The surface this binder covers is a strip of hydrophobic side chains, contributed by helices and loops and bordered by charged residues, most of them positive. It belongs to our target, a DUF3368 domain-containing protein from Thiothrix.

Here is the target sequence: MSNTVVIADASPLIALARINHLHLLPQLFSEVFMTETVRQEVVSGGNFADSKPVEQAIKAGWLQVKKLPESQYKTANQLLLDGLDPGEKSSILWALELQDNGQLTRLIIDDAKGRAAARRLSLELIGSAGIIATAKRLDLIPHARPLLEQLRASGYYLSQTVVDAALKIAGEKS

And here is the starting design, an 80-residue minibinder: SPGLSPEEIVERLLREAEQVRARKRARVRREAAESGDLEEDEVDILLFEADADTVAMVLLIERLGAPGAPEVRAELRRLD

The two are predicted to dock like this:
């Protein structure tokens, strides 16, 4: 819990920022980390409206940037990560290093290929939809469905299967 | 023989919260392995929820202290 290292990929940060709910992260976790590679992807991949709340979170101190050494790419696990965005790859490799050293970790990751790779490596993860569902279950938000709909209406891809799972867990599947 | 000190009561409540977390997580993993009724996304959410519930309970225990033990235990039973 307090000793779990939470590592966020770029897409979930942009997603939560886009719906004005990035603040859910410090309500659910004390600290959230991102790699410097992920920070660069947030800056280059998003518009200012999306990246500004992420930069504000860094300035506020609850979102921390980690610069990784270049030499960690010496494992056979790197082949499983071919084709992932550099931010996802750096996040998974760091989580794997921490897990190998006995640390508890959780990845915040939405991309289907990245999630599959993380699961094959026995890394725990949660996505944007799961964060929203859990926030509703903890009464941090009154309803999950409007936020999930807002996110999809903004053009952010969430499969109906992921949305349905989140609504079921939130107790909003009617 | 007097009862537990306030500090001992709080420590027990924290251990009880961790036990609930561990039981919930174990139950999720067993269901995923045995029944196949849980999709991978649901497993991810349920494991995260168990951890998040524990954070909420730790905060409740810190707020209420030893006098709040009956309320804390009732909530732990509801979460379990």
């Amino acid at each position: 819990m307090s000793n779990t290292v939470v590592i966020a990929d770029a897409s979930p940060l942009i997603a939560l920022a886009r719906i004005n709910h990035l603040h859910l992260l410090p309500q659910l976790f004390s600290e959230v980390f991102m790699t410097e590679t992920v920070r660069q992807e947030v800056v280059s991949g998003g518009n200012f409206a999306d990246s500004k709340p992420v930069e504000q979170a860094i300035k506020a101190g609850w979102l921390q940037v980690k610069k990784l050494p270049e030499s960690q790419y010496k494992t056979a696990n790197q082949l499983l990560l071919d084709g992932l965005d550099p931010g996802e790859k750096s996040s998974i490799l760091w989580a794997l290093e921490l897990q190998d050293n006995g640390q508890l970790t959780r990845l915040i990751i939405d991309d289907a290929k990245g999630r599959a790779a993380a699961r094959r490596l026995s890394l725990e993860l949660i996505g944007s939809a799961g964060i929203i569902a859990t926030a509703k279950r903890l009464d941090l938000i009154p309803h999950a469905r409007p936020l999930l709909e807002q996110l999809r209406a903004s053009g952010y891809y969430l499969s109906q299967t992921v949305v349905d799972a989140a609504l079921k867990i939130a107790g909003e599947k009617s | 023989s007097p009862g537990l000190s306030p500090e001992e009561i709080v420590e027990r409540l924290l251990r009880e919260a961790e036990q609930v977390r561990a039981r919930k997580r174990a139950r999720v993993r067993r269901e995923a392995a045995e029944s196949g009724d849980l999709e991978e996304d649901e497993v991810d959410i349920l494991l995260f929820e168990a951890d998040a519930d524990t954070v909420a309970m730790v905060l409740l225990i810190e707020r209420l202290g030893a006098p709040g033990a009956p309320e804390v235990r009732a909530e732990l039973r509801r979460l379990d």

The binder lays its second helix along that strip, while its first helix reaches the target's E124 at the edge. All the structures and binding effects here are computed, not measured, and they may be mistaken. We compare each mutant with the parent, meaning the best design so far.

## Mutant 1: E42Y

We begin with E42Y, which is predicted to weaken binding greatly. In the parent, E42 on the second helix rests against the target's A165 and forms a salt bridge with K168. Tyrosine replaces that negative charge with a bulky neutral ring, and the mutant cannot be placed reliably on the target. Losing the charge pair is a plausible cause.

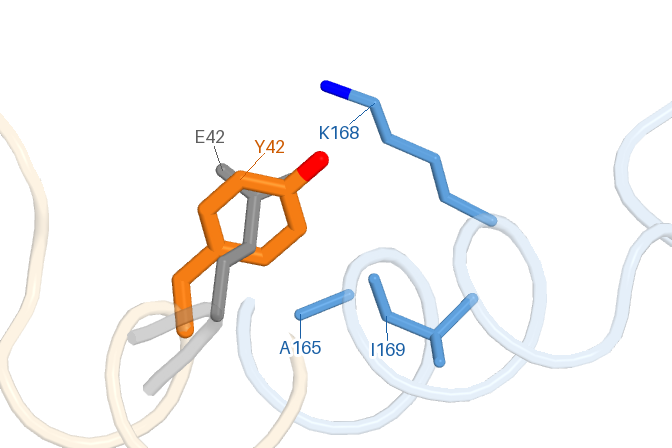
E42Y is overlaid on the parent's pose near target residues A165, K168 and I169, with the old side chain gray, the new one orange and the target's residues blue. Only one of the repeated predictions is pictured each time, with dashes for its possible hydrogen bonds; a bond that most other predictions lack is treated as absent in the text.

## Mutant 2: E42K+I45V

With E42K+I45V, the modelled interface deteriorates. Lysine brings a positive charge to the position facing the target's K168. Valine shortens the binder's I45, which sits among target residues I126, G130, A165 and I169. Either repulsion or looser packing could be responsible, but we have no trustworthy pose to inspect.

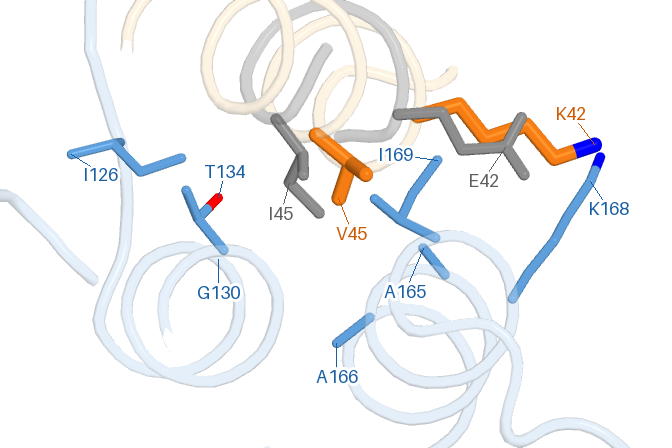
E42K+I45V is laid onto the parent's pose beside target residues I126, G130, A165, K168 and I169.

## Mutant 3: E42D+F48L

E42D+F48L is predicted to weaken binding sharply. Aspartate keeps the charge at binder position 42 but has less reach. Leucine removes the ring of F48, which nestles against the target's L28, F29, R106, I126, I131 and T134. Both side chains may now fall short of their partners, although the mutant's placement is too uncertain to tell.

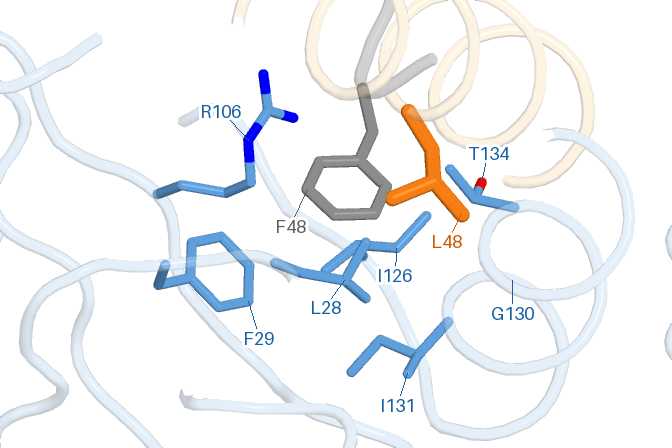
F48L appears on the parent's pose among target residues L28, F29, R106, I126 and T134.

## Mutant 4: E49I+A56Q

Now take E49I+A56Q: the modelled interface improves greatly. The binder's E49 forms a salt bridge with the target's R137. Isoleucine gives that up, yet still lies against R137 and also reaches T134. At binder position 56, alanine has no lasting contact, whereas glutamine grazes the target's L138.

Threonine's methyl group and arginine's long carbon stem both offer nonpolar surface, so hydrophobic packing may suit this spot better than a charge pair. Because the swaps arrive together, neither gets sole credit. Both go into the new parent.

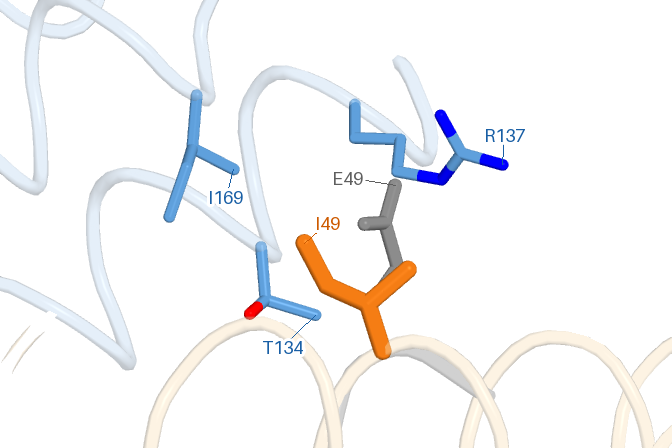
E49I is shown with target residues T134, R137 and I169.

## Mutant 5: E40P+F48N

E40P+F48N makes the modelled interface deteriorate severely. Proline loses the salt bridge from the binder's E40 to the target's R119. Asparagine hydrogen-bonds to the backbone of target L125 and still meets I126, but abandons the ring's contacts with L28, F29, R106 and T134.

The whole binder shifts. Its R21 replaces R29 in pairing with target E124, its I49 gains target A133 and I169, and its E42 loses the bridge to target K168. The new contacts apparently fail to repay the losses.

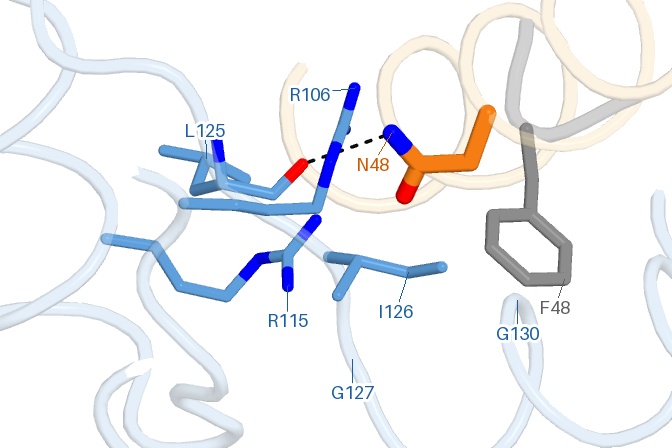
F48N is shown near target residues R106, L125 and I126, with the parent laid onto the new pose.

## Mutant 6: E40W

On its own, E40W is predicted to weaken binding substantially. Tryptophan cannot replace the glutamate's salt bridge with target R119, and no dependable binding arrangement emerges. This single swap tells us that position 40 is sensitive, though the cause could be lost charge, added bulk or both.

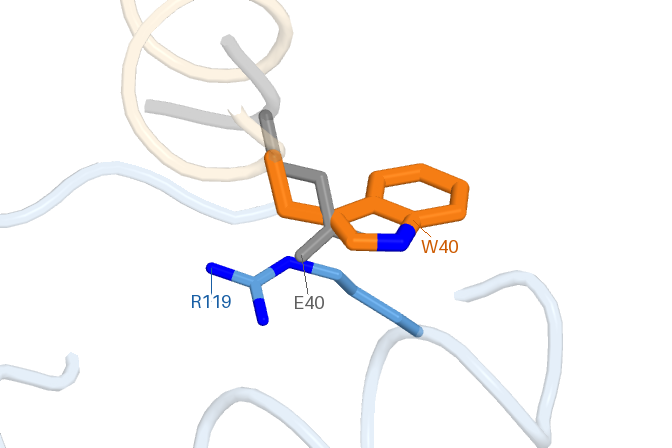
E40W is drawn with the target's R119.

## Mutant 7: E40D+D51E

E40D+D51E preserves both charges, and the modelled interface deteriorates badly. The shorter D40 loses steady contact with the target's R119. In a shifted pose, the longer E51 pairs with that arginine, whereas the parent's D51 pairs with target R106. The suggestion is that an acid's length matters as well as its charge, helping to set where the helix lies.

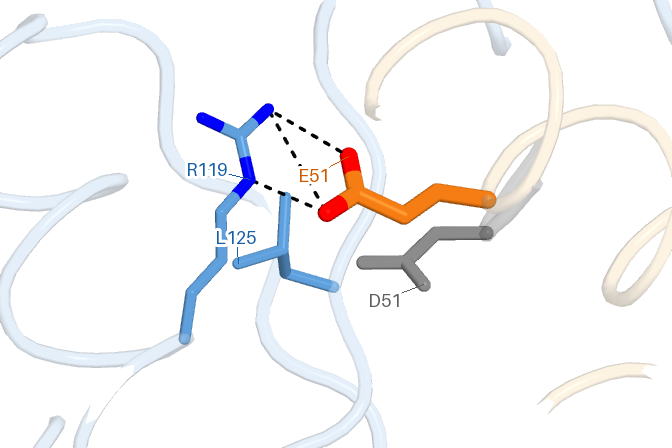
D51E appears beside target residues R119 and L125, with the parent laid onto the new pose.

## Mutant 8: I49V+Q56I

I49V+Q56I is predicted to weaken binding. Valine keeps the same target neighbours as I49, namely T134 and R137, while I56 settles more fully against target L138 than glutamine does. These contacts do not explain the decline, and the parent keeps I49 and Q56.

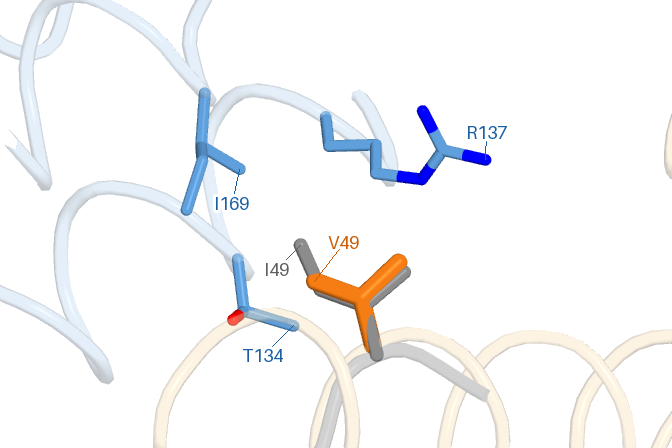
I49V is seen alongside target residues T134, R137 and I169.

## Mutant 9: F48Y+D53E

After F48Y+D53E, the modelled interface is essentially unchanged in quality. Tyrosine retains the ring's packing and adds a hydrogen bond to the backbone of target L28. Meanwhile, binder position 53 loses its salt bridge with target R137, and the binder's I45 loses contact with target I126 and A166. Gains and losses may cancel. We stay with the parent.

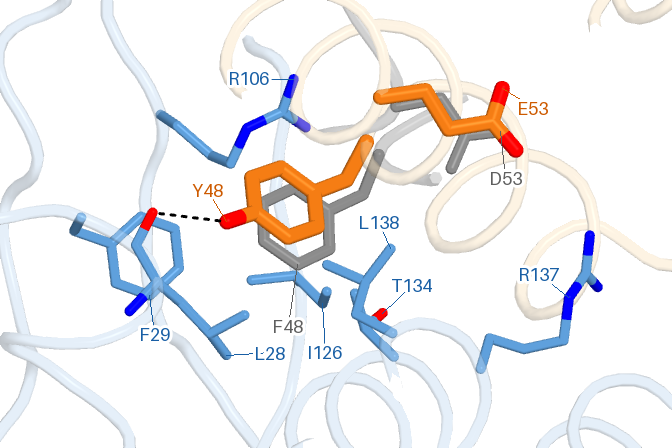
F48Y+D53E is shown with target residues L28, F29, R106, I126, T134 and R137.

## Mutant 10: D41E+L46K

The modelled interface deteriorates with D41E+L46K. The binder's D41 bridges the target's R115 and R119, but glutamate keeps only the bridge to R115. The binder's L46 lies against target I169, which lysine merely brushes. A new contact between binder E39 and target T161 seems too little to offset the reduced charge pairing and hydrophobic cover.

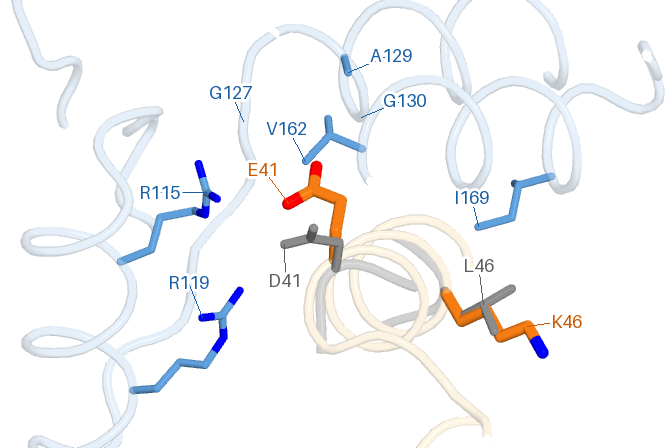
D41E+L46K is drawn near target residues R115, R119, V162 and I169.

## Mutant 11: R25S+F48Y

R25S+F48Y is predicted to weaken binding by a wide margin, and the binder's position becomes uncertain. In the parent, R25 reaches from the first helix to form a salt bridge with target E124, which a short, neutral serine cannot do. Since Y48 is tolerated in mutant 9, suspicion falls on R25S or on the combination.

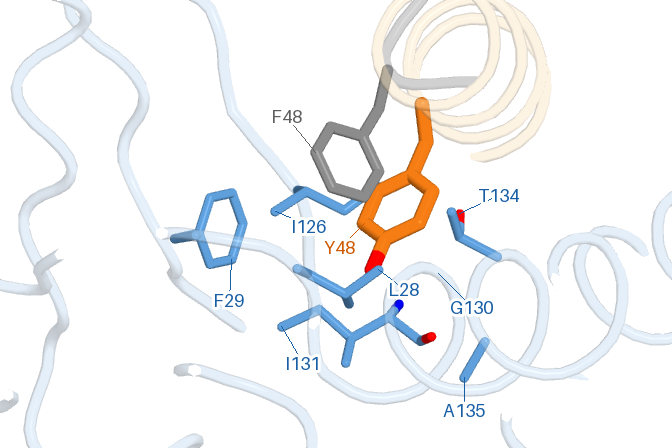
F48Y is overlaid on the parent's pose among target residues L28, F29, I126, I131 and T134.

## Mutant 12: E42R+I45V

For E42R+I45V, we see the modelled interface deteriorate steeply. The salt bridge to target K168 gives way to an arginine sitting close to that positive lysine. Valine still touches the target's I126, G130 and I169, but loses A165 and A166. Repulsion and underfilling probably both contribute. Notice that every replacement of E42 has come with a predicted loss, although only tyrosine is tested alone.

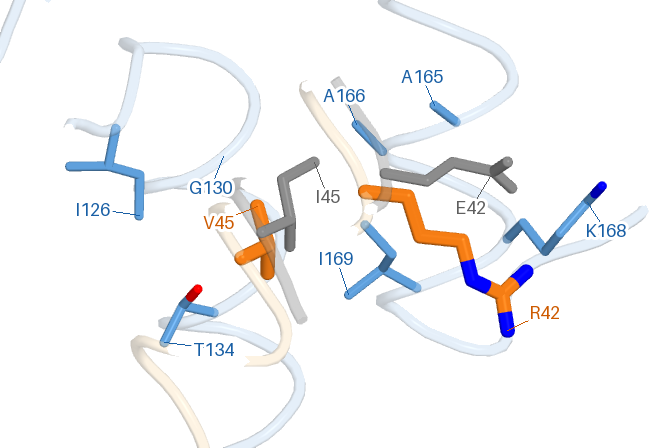
E42R+I45V appears with target residues I126, G130, A165, A166, K168 and I169.

## Mutant 13: D44F+V58Y

Next comes D44F+V58Y, predicted to weaken binding drastically. The parent's D44 pairs with the target's R115 and R119 and leans on L125, while its V58 has no consistent partner. The mutant yields no convincing pose. Removing an acid from between those arginines is the likelier explanation, but we cannot rule out the tyrosine.

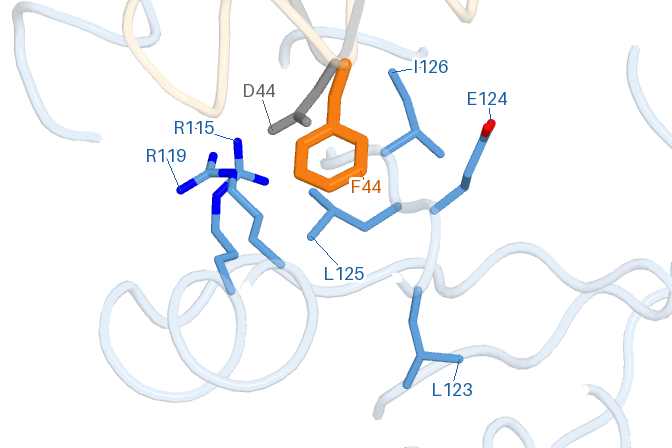
D44F is laid onto the parent's pose beside target residues R115, R119 and L125.

## Mutant 14: R25V

With R25V alone, the modelled interface deteriorates. The binder's arginine has mixed surroundings, pairing with target E124 while lying near the like-charged target R106. Valine makes no steady contact at all, and the binder's D51 is no longer close to E124. The salt bridge therefore seems worth more than relief from these like-charge encounters.

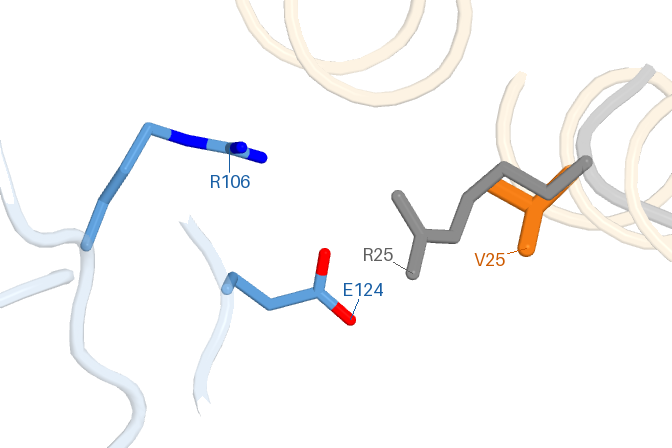
R25V is shown with the target's R106 and E124.

## Mutant 15: E39T

E39T is predicted to strengthen binding. This binder position lies in the loop just before the second helix. Glutamate has no regular target contact here, and threonine only skims the target's A165, so the contacts explain little. Threonine may help cap the helix or ease the crowding of negative charges in this acidic stretch. T39 is carried forward.

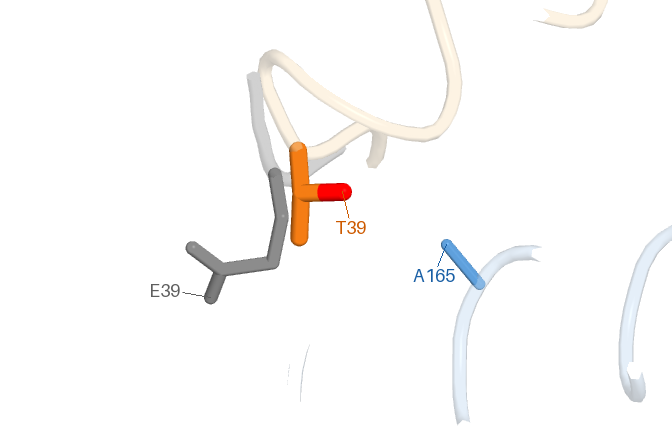
E39T is drawn next to the target's A165.

## Mutant 16: D41W+I49Y

Make the swaps D41W+I49Y, and the modelled interface deteriorates. Tryptophan lies against the target's R115 and V162, but forfeits the aspartate's salt bridges to R115 and R119. Tyrosine keeps target T134 and R137 and adds L138, while the binder's E42 slips away from target I169. Extra aromatic surface appears not to compensate for the lost interactions.

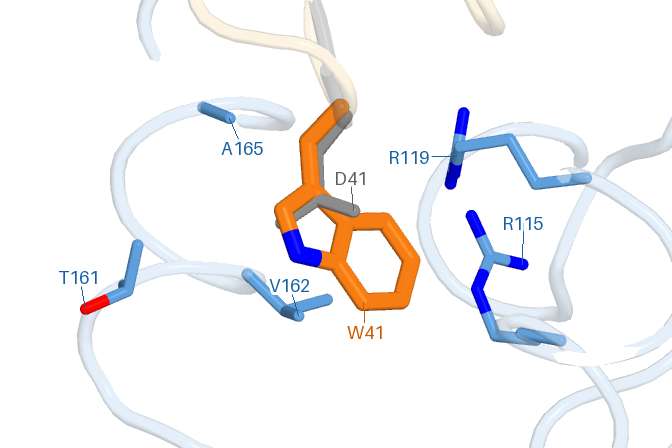
D41W appears among target residues R115, R119, T161, V162 and A165.

## Mutant 17: D53E+V55Y

The pair D53E+V55Y is predicted to strengthen binding. Binder position 53 only grazes target L138 with either acid. At position 55, valine scarcely reaches the target's L28, whereas tyrosine spreads across L28, F29 and S30. The binder's V58 also gains contact with target M1. The ring's broader packing is the likely benefit, although it is never tested alone. We keep both swaps.

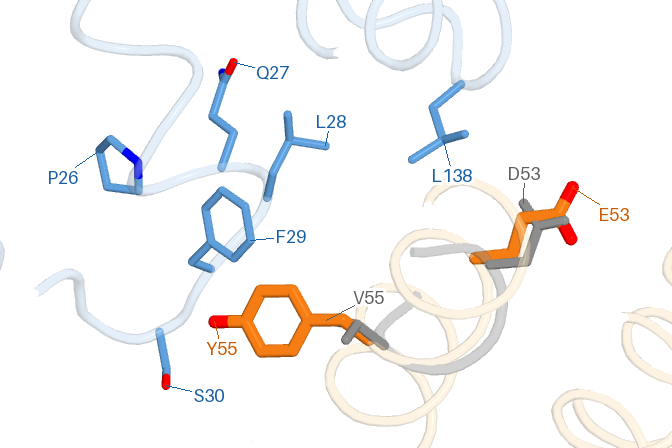
D53E+V55Y is shown with target residues L28, F29, S30 and L138.

## What this surface asks for

Mutant 17 is the best design overall, and its predicted binding is far stronger than that of the start. It carries E39T+E49I+D53E+V55Y+A56Q, and its interface is modelled with confidence.

Its sequence is: SPGLSPEEIVERLLREAEQVRARKRARVRREAAESGDLTEDEVDILLFIADAETYQMVLLIERLGAPGAPEVRAELRRLD

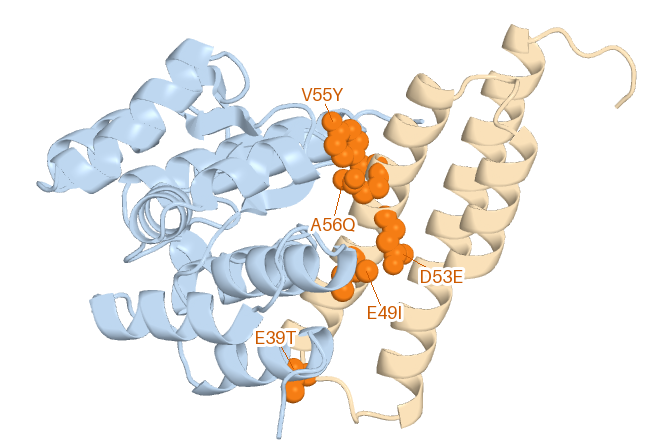
The final complex shows the target in pale blue and the binder in pale orange, with side chains that differ from the start as orange spheres.

The predictions favor a hydrophobic face along the binder's second helix. I45 fills the space around the target's I126, G130 and A165, and L46 covers target I169. Position 48 suits an aromatic ring against target L28, F29 and I126, with tyrosine apparently tolerated in place of phenylalanine. I49 against target T134 and R137, and Y55 across target L28 to S30, extend this face, though each arrives with a companion swap. At the margins, the favored design has threonine at loop position 39 and a Q56 that now hydrogen-bonds to the backbone of target Q27.

Around that face, the predictions favor charges of matching sign and reach. The binder's E40, D41 and D44 engage the target's R115 and R119 patch, E42 meets target K168, and D51 meets target R106. From the first helix, R25 and R29 pair with target E124.

The changes to avoid, according to these predictions, are replacing those acids with aromatic or positive side chains, removing R25, and shrinking I45 or F48. Even exchanges between aspartate and glutamate at binder positions 40, 41, 42 and 51 appear only in mutants that fare worse, always alongside another swap, so keeping the charge is no guarantee of keeping the modelled fit.